# Shaping a two-helix minibinder to a DUF177 domain

The surface this minibinder covers belongs to a bacterial DUF177 domain-containing protein. It is a stretch of strands bearing nonpolar side chains, bordered by loops and an acidic helix. All structures and binding effects here come from computation, not measurement.

Target: MSRLTMELFAIPAEGISQRFTSTGIALGIVDPELTMAQPIELECQFYKVTREVVVLGTLYSAVRLTCSRCAEEFEQALHVMLDAVYLPMQELSSERAKELEEGDTDVYPYTEPVIDIAEMVHDKLLLSIPLQPHCMGGCMGLCPSCGVNRNTVSCQCAEEKLGSPFELLKGLRFS

Starting binder, 74 residues: QKEEIIKLLKELIPILQKQLEREEEKARRMRERNRRRGRTRRSRRRERRSRERMRMLRRIIIFLYKALFQVEQQ

Computed backbone of the complex, before any changes:
């Protein structure tokens, strides 16, 4: 696994492309309901504009999620676009940082001599995960009475109500 | 057409980067001169306009890098 860093002086005038491989653990993903099913593969381009660095790239991976309707685990492929601008740490509170954020550009700090993209990757990956994952379109979910997965098993719970009070009385004998 | 757009962007971006470098050099010289001679209302206006031009160039360059990336992903 490679570190998610780029040395500032290694970025030539025309920019540079670099591939990275990472893991959920390396990115600090600690949600027990979010498990990476594949390594996190990154391809990132780095461009210098004065002292600012533009990072553009793609993230490919897969996650195991729990369906919010039927509670079954399923695997979902991830394809996430990455874009951010890195500023020197001392400029993060500047008017320049505010200007970039007004233009819908995510801003992160760097401290020479390296640009560490781990935090940005972590944030972009987590934002790509739906709050209520569904294993498939039209998932029928769990039966509220018996808990079976209606996508694979039929149940009769809606048709099997408790009998009327009169059926309970049939078993009783009156003298 | 995709290849033509990529070629155009790859030619344009370095031109704008050089223009930004020239503007930054001019701004540096202007600030040093105004420090030595003192600042006037006219010199403050020139510094503000210089900052605005550099801001615009940075925005354009960042936009073009994003556009190039998007075209290359298609």
């Amino acid at each position: 696994m490679s570190r998610l860093t780029m040395e500032l002086f290694a970025i030539p005038a025309e920019g540079i492309s670099q591939r990275f491989t990472s893991t959920g653990i390396a990115l600090g993903i600690v949600d027990p309901e979010l498990t990476m099913a594949q390594p996190i593969e990154l391809e990132c381009q780095f461009y210098k504009v004065t002292r600012e660095v533009v990072v553009l790239g793609t993230l490919y991976s897969a996650v195991r999620l729990t369906c919010s309707r039927c509670a079954e685990e399923f695997e979902q492929a991830l394809h996430v676009m990455l874009d951010a601008v890195y500023l020197p740490m001392q400029e993060l509170s500047s008017e320049r940082a505010k200007e970039l954020e007004e233009g819908d550009t995510d801003v992160y700090p760097y401290t020479e001599p390296v640009i560490d993209i781990a935090e940005m990757v972590h944030d972009k990956l987590l934002l790509s995960i739906p709050l209520q994952p569904h294993c498939m379109g039209g998932c029928m979910g769990l039966c509220p009475s018996c808990g079976v997965n209606r996508n694979t098993v039929s149940c009769q719970c809606a048709e099997e109500k408790l009998g009327s009070p009169f059926e309970l009385l049939k078993g009783l004998r009156f003298s | 057409q995709k290849e033509e757009i990529i070629k155009l962007l790859k030619e344009l971006i370095p031109i704008l980067q050089k223009q930004l470098e020239r503007e930054e050099e001019k701004a540096r010289r202007m600030r040093e001169r105004n420090r030595r001679r003192g600042r006037t209302r006219r010199s403050r206006r020139r510094e503000r306009r210089s900052r605005e031009r550099m801001r615009m160039l940075r925005r354009i360059i960042i936009f073009l890098y994003k556009a190039l990336f998007q075209v290359e992903q298609q």

The binder's second helix supplies most of the contacts. Ile61, Ile62, Tyr65 and Phe69 lie against the target's strands, while Arg55 reaches the acidic helix. From the first helix, Gln17 and Glu24 add hydrogen bonds. Each mutant is made from, and compared with, the best design so far, called the parent sequence.

## 1. Positions 55, 61 and 66

What follows from changing the binder's arginine 55 to glutamine, isoleucine 61 to leucine and lysine 66 to glutamine?

Prediction: The mutant ranks far worse. In the parent, Arg55 forms a salt bridge with target Glu99, Ile61 rests on target Val49, and Lys66 hydrogen-bonds to target Thr105. The mutant has no reliable placement, and no single mutation can be blamed.

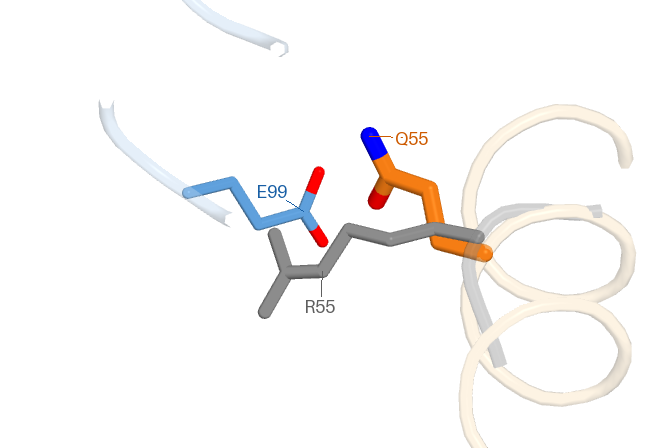
Arginine 55 to glutamine near Glu99, overlaid on the parent's pose, with the old side chain gray, the new one orange and target residues blue. In every panel, a dashed line is a polar contact in that particular model; the text goes by what most predictions agree on, which may be fewer bonds.

## 2. Positions 55, 58 and 66

What about arginine 55 to isoleucine, arginine 58 to tyrosine and lysine 66 to alanine?

Prediction: Binding is expected to be much weaker. The side chains that reach target Glu99 and Thr105 are gone, and a ring replaces Arg58, which only grazes target Val49, Thr50, Glu52 and Arg96. Losing this much positive charge near an acidic surface may hurt, but the binder's position is too uncertain to tell.

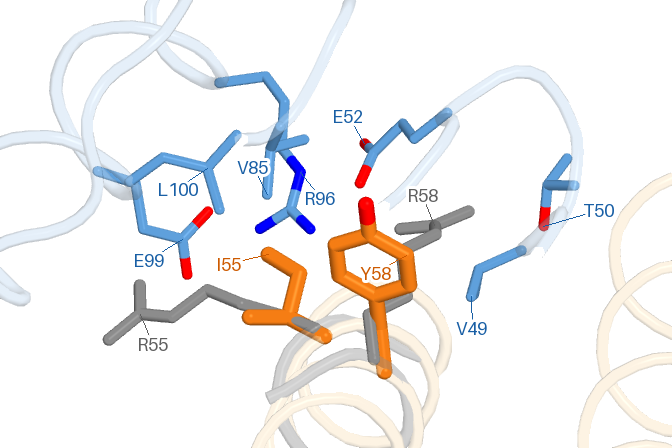
Arginine 58 to tyrosine and arginine 55 to isoleucine on the parent's pose, near target Val49, Glu52, Arg96 and Glu99.

## 3. Position 61

How does isoleucine 61 to phenylalanine fare?

Prediction: The calculation strongly disfavors it. Ile61 sits against target Val49, and with phenylalanine no dependable pose emerges. Both are hydrophobic, so the likely problem is the ring's size or shape.

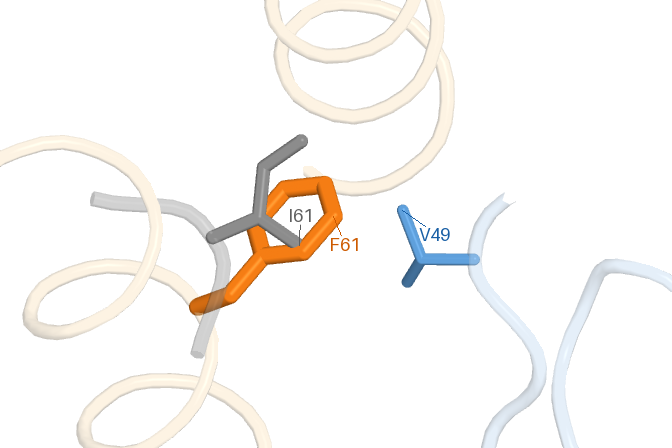
Isoleucine 61 to phenylalanine beside target Val49.

## 4. Position 69

What does phenylalanine 69 to methionine do?

Prediction: It is expected to reduce affinity sharply. Phe69 spreads across target Gln45, Leu56, Gly57 and Met81, whereas the mutant finds no convincing fit. Glycine leaves room for a flat ring, which flexible methionine probably imitates poorly.

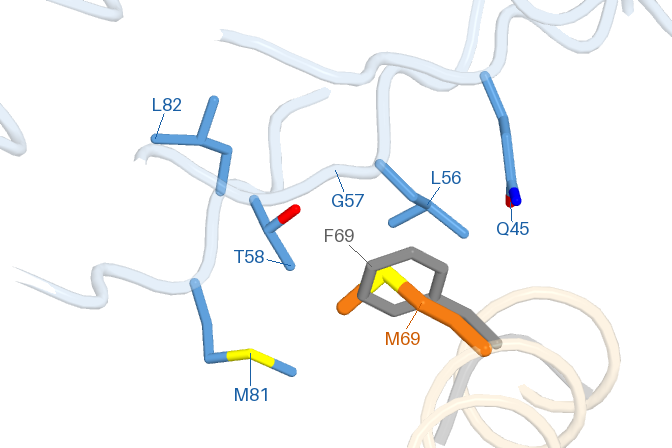
Phenylalanine 69 to methionine among target Gln45, Leu56, Gly57 and Met81.

## 5. Positions 10, 12 and 55

Where do lysine 10 to arginine, leucine 12 to methionine and arginine 55 to methionine leave us?

Prediction: The mutant ranks about level with the parent, which stays. Positions 10 and 12 make no lasting target contact before or after. Met55 gives up the salt bridge to target Glu99 and leans on target Glu95, suggesting that this bridge is dispensable.

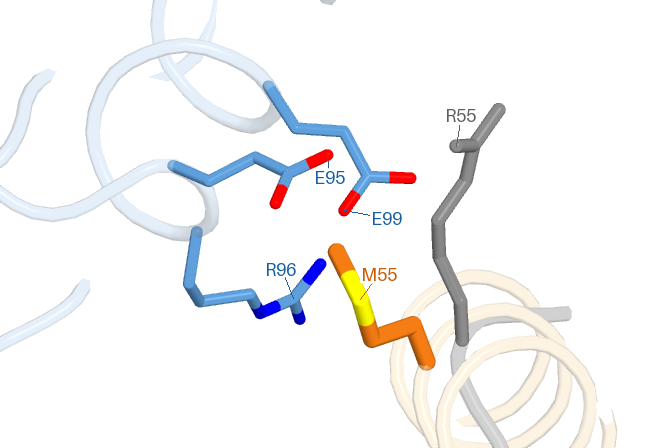
Arginine 55 to methionine near target Glu95, Arg96 and Glu99.

## 6. Positions 59, 65 and 73

What happens with arginine 59 to tyrosine, tyrosine 65 to glutamate and glutamine 73 to methionine?

Prediction: This mutant is far inferior by the score. In the parent, Arg59 has no regular partner, Tyr65 lies on target Tyr47, and Gln73 touches target Met81. The mutant cannot be placed with confidence. A charge on the nonpolar patch at 65 is a plausible cause, though it is not tested alone.

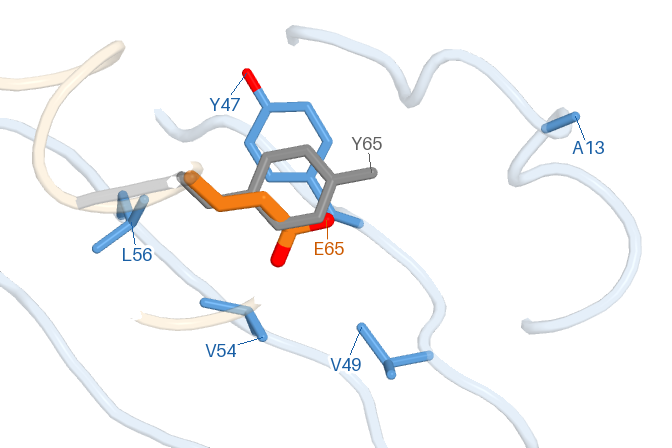
Tyrosine 65 to glutamate on the parent's pose, near target Tyr47, Val49 and Leu56.

## 7. Positions 55, 58 and 65

And if we change arginine 55 to leucine, arginine 58 to asparagine and tyrosine 65 to lysine?

Prediction: Predicted binding is much weaker, and the docking is uncertain. The arginines near target Glu99 and Glu52 go, as does the ring on target Tyr47. Both charge signs at 65 have now accompanied large losses, hinting at a nonpolar preference, but other mutations cloud each case.

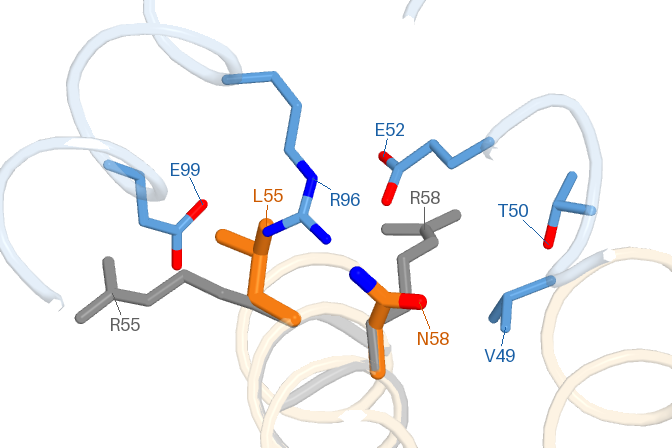
Arginine 58 to asparagine and arginine 55 to leucine on the parent's pose, near target Thr50, Glu52 and Glu99.

## 8. Positions 17, 69 and 72

What comes of glutamine 17 to glycine, phenylalanine 69 to isoleucine and glutamate 72 to aspartate?

Prediction: The set ranks far worse, with no trustworthy pose. Glycine cannot make Gln17's side-chain hydrogen bond to the backbone of target Lys48, and it tends to loosen helices. Isoleucine removes the ring over target Gly57, while Glu72 only brushes target Gln45. The individual effects cannot be separated.

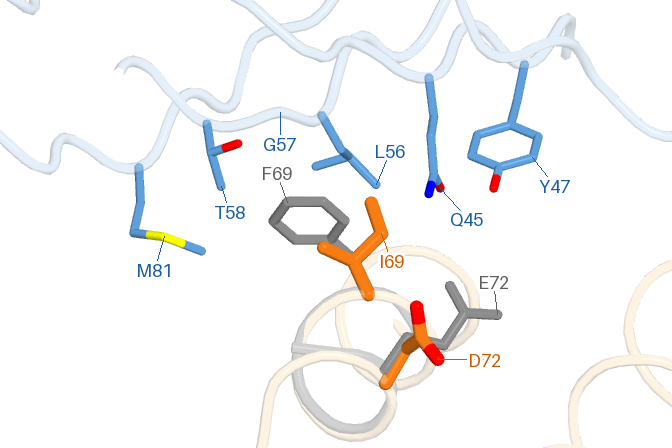
Phenylalanine 69 to isoleucine and glutamate 72 to aspartate on the parent's pose, near target Gln45, Leu56 and Gly57.

## 9. Positions 58, 65 and 69

How do arginine 58 to lysine, tyrosine 65 to phenylalanine and phenylalanine 69 to tyrosine perform together?

Prediction: The calculation favors this mutant, which becomes the parent sequence. Where Arg58 made only glancing contact, Lys58 lies along target Val49 and Thr50 and forms a salt bridge with target Glu52. Phe65 keeps target Tyr47 and adds Val49. Tyr69 still covers target Gln45, Leu56 and Gly57, though it leaves Met81.

Other binder residues adjust. Gln17's hydrogen bond moves from the backbone of target Lys48 to that of Ala13. Leu20 meets target Thr50, to which Glu24 loses its hydrogen bond. Arg59 forms a salt bridge with target Glu99 as Arg55 eases away. A closer fit around Val49 may explain the gain, but credit belongs to the whole set.

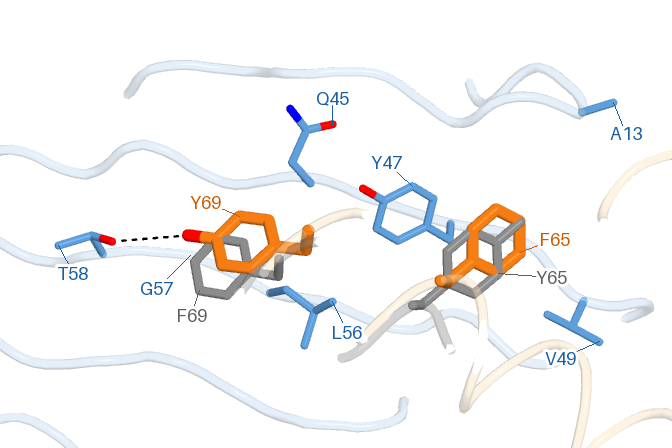
Phenylalanine 69 to tyrosine and tyrosine 65 to phenylalanine over target Gln45, Tyr47, Val49, Leu56 and Gly57.

## 10. Position 24

What is the effect of glutamate 24 to threonine?

Prediction: Expected affinity is essentially unchanged, and the parent stays. Glu24 rests against target Thr50, which the shorter threonine scarcely reaches. This contact apparently contributes little.

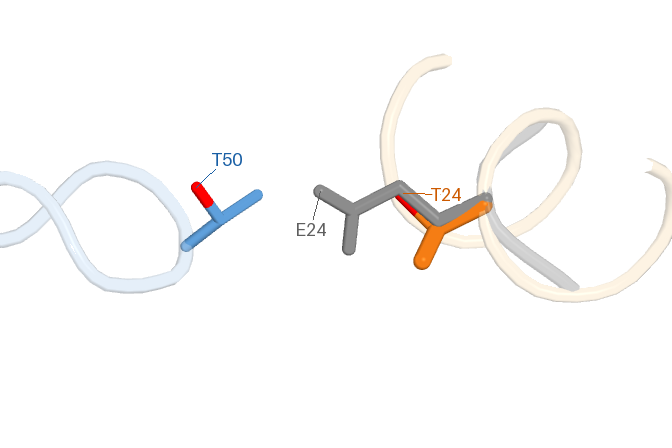
Glutamate 24 to threonine beside target Thr50.

## 11. Position 17

What should we expect from glutamine 17 to tyrosine?

Prediction: The mutant is strongly disfavored. Gln17 hydrogen-bonds to the backbone of target Ala13. Tyr17 instead bonds to the backbone of target Lys48 and presses against Lys48 and Val49. These reasonable-looking contacts do not explain the loss: touching more of the target is no guarantee of improvement.

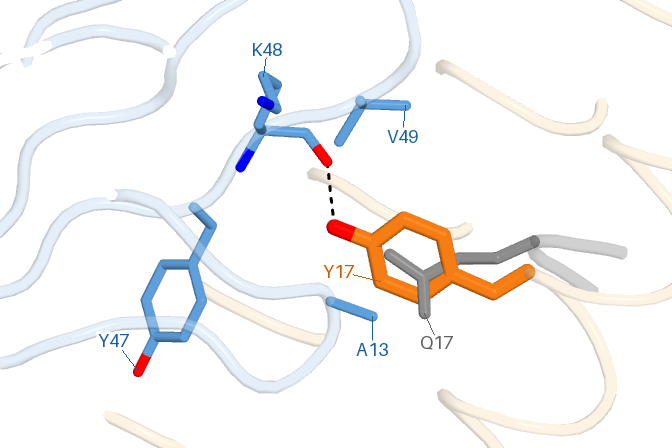
Glutamine 17 to tyrosine near target Ala13, Lys48 and Val49.

## 12. Positions 20, 24 and 58

Suppose we change leucine 20 to tyrosine, glutamate 24 to isoleucine and lysine 58 to glutamine?

Prediction: Modelled binding is far weaker. All three original residues touch target Thr50, and Lys58 also pairs with target Glu52. The mutant settles into no clear arrangement. Crowding at the Thr50 loop and the lost charge are both possible reasons.

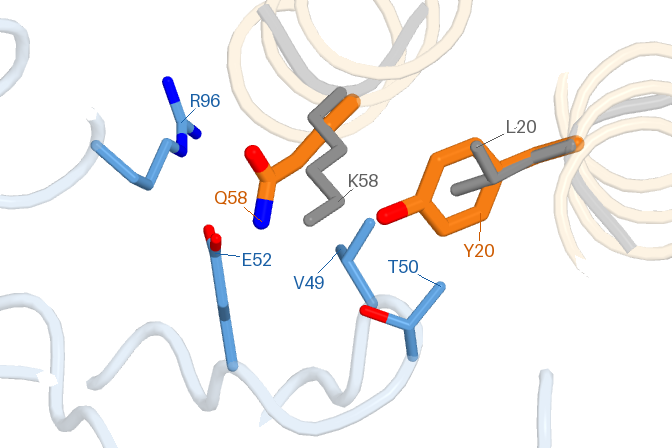
Lysine 58 to glutamine and leucine 20 to tyrosine on the parent's pose, near target Val49, Thr50 and Glu52.

## 13. Positions 24, 58 and 62

How about glutamate 24 to alanine, lysine 58 to glutamine and isoleucine 62 to valine?

Prediction: This mutant ranks worse. Ala24 loses target Thr50. Gln58 stays on target Val49 but offers hydrogen bonds to Thr50 and Glu52 in place of the salt bridge. Val62 keeps target Val54 and adds Val49. Elsewhere, the binder's Arg59 and Lys66 gain packing against target Glu99 and Val54 respectively, while Tyr69 slips off target Gly57.

The missing salt bridge could contribute, though it is not isolated. Since a pose survives here, Gln58 alone probably does not account for the previous mutant's larger loss.

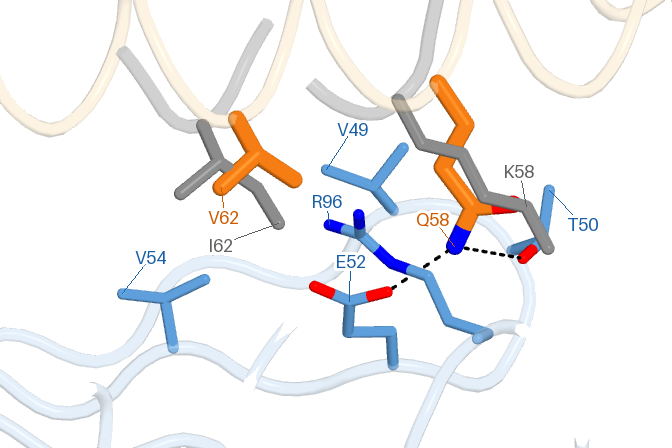
Lysine 58 to glutamine and isoleucine 62 to valine near target Val49, Thr50, Glu52 and Val54.

## 14. Positions 17, 55 and 66

What results from glutamine 17 to leucine, arginine 55 to tyrosine and lysine 66 to alanine?

Prediction: They are expected to reduce affinity greatly, and the pose becomes unreliable. Leucine cannot hydrogen-bond to target Ala13 as Gln17 does, and Arg55 only skims the acidic helix. In this parent, Lys66 lies on target Leu56 and forms a salt bridge with target Asp83, both beyond alanine's reach. Every replacement of Lys66 has fared badly, though always in company.

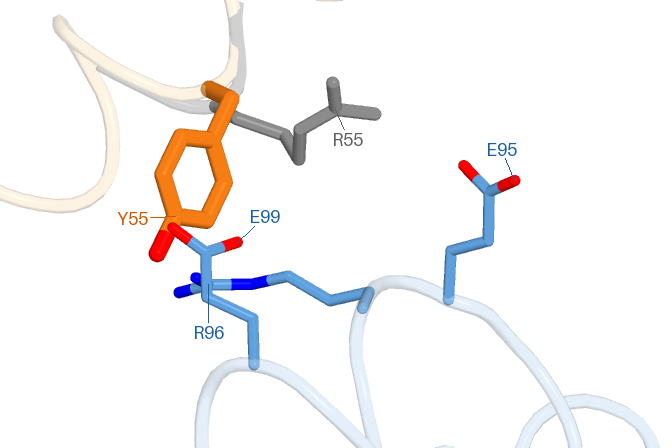
Arginine 55 to tyrosine on the parent's pose, near target Glu95, Arg96 and Glu99.

## 15. Position 59

What does arginine 59 to asparagine bring?

Prediction: It is expected to enhance affinity, and the mutant becomes the parent sequence. Arg59's salt bridge with target Glu99 gives way to hydrogen bonds from Asn59 to both Arg96 and Glu99 of the target. An amide can donate and accept, so it plausibly suits these oppositely charged neighbors better than arginine, which would repel Arg96.

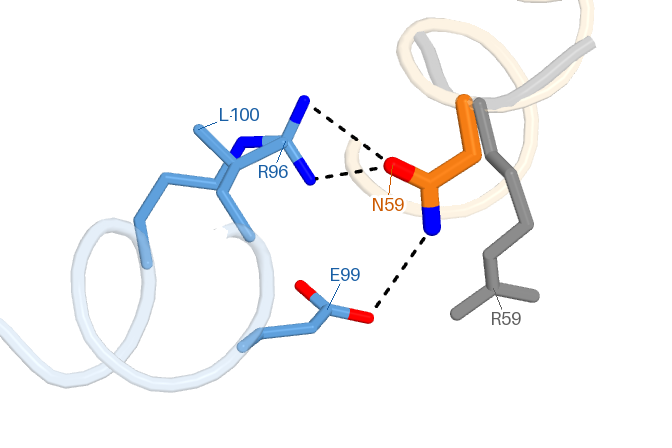
Arginine 59 to asparagine near target Arg96, Glu99 and Leu100.

## 16. Position 69

How does tyrosine 69 to leucine compare?

Prediction: It is far inferior by the score. Leu69 retains target Gln45 and Leu56 but loses Gly57, and the binder's Arg55 newly rests on target Glu99. Together with the methionine and isoleucine mutants, this suggests that the site needs a flat aromatic side chain.

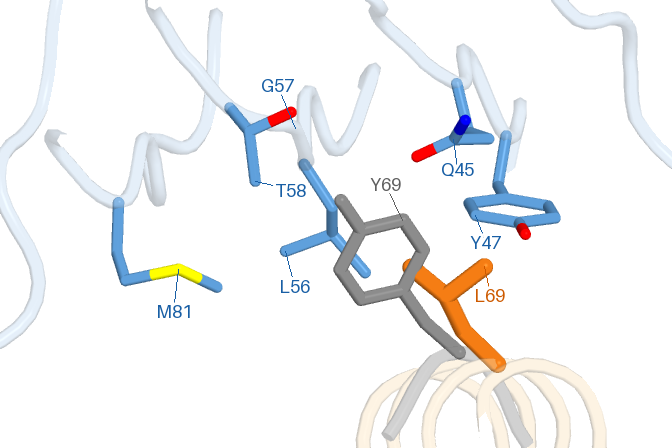
Tyrosine 69 to leucine among target Gln45, Leu56 and Gly57.

## 17. Position 37

Where does arginine 37 to glutamate rank?

Prediction: It ranks about the same, so the parent is kept. Neither side chain, on the first helix, makes steady contact with the target. That distance is probably why the charge reversal matters so little.

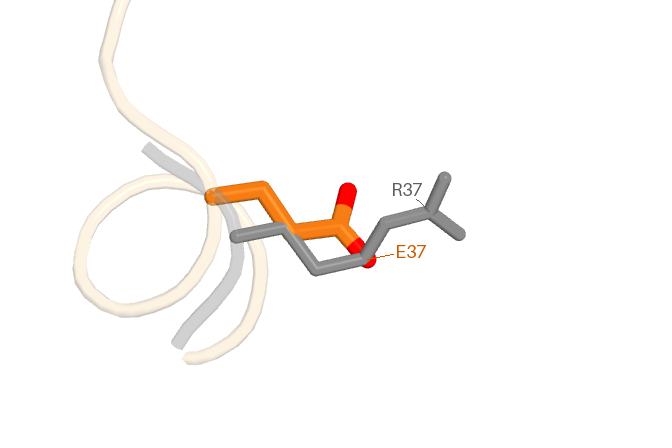
Arginine 37 to glutamate, with no target residue close enough to be drawn.

## 18. Position 73

What do we get from glutamine 73 to arginine?

Prediction: The calculation shows no real preference, and the parent stands. Gln73 has no stable partner in this parent, while Arg73 reaches target Met81. This contact at the edge of the interface seems to add little.

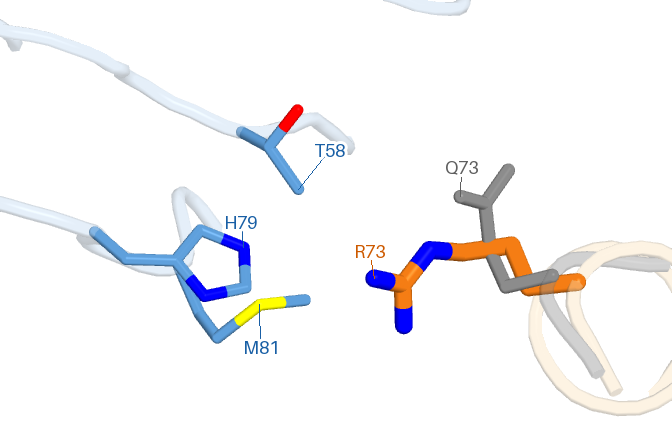
Glutamine 73 to arginine near target Thr58, His79 and Met81.

## What this target wants

The best design is mutant 15, which carries arginine 58 to lysine, arginine 59 to asparagine, tyrosine 65 to phenylalanine and phenylalanine 69 to tyrosine. It ranks far better than the start, and its interface is predicted with confidence.

Final binder: QKEEIIKLLKELIPILQKQLEREEEKARRMRERNRRRGRTRRSRRRERRSRERMRMLKNIIIFLFKALYQVEQQ

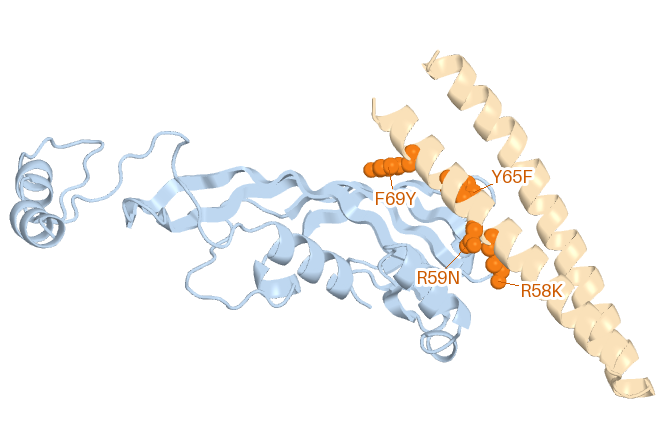
The final complex, with the target pale blue, the binder pale orange and the side chains that differ from the start as orange spheres.

The predictions favor a nonpolar core on the binder's second helix: an aromatic ring at 69 over target Gln45, Leu56 and Gly57, phenylalanine at 65 on target Tyr47 and Val49, and isoleucines at 61 and 62 on target Val49 and Val54.

Around that core, they favor matched polar groups. Lys58 and Lys66 pair with target Glu52 and Asp83, although neither is tested alone, and Asn59 links target Arg96 and Glu99. On the first helix, Gln17 bonds to the backbone of target Ala13, and Leu20 rests on target Thr50. The binder's positions 10, 12, 24, 37, 55 and 73 each tolerate at least one replacement.

The clearest things to avoid, by these calculations, are a non-aromatic side chain at 69, phenylalanine at 61 and tyrosine at 17. Evidence from combined mutations also argues, less firmly, against placing a charge at 65 or removing one at 58 or 66.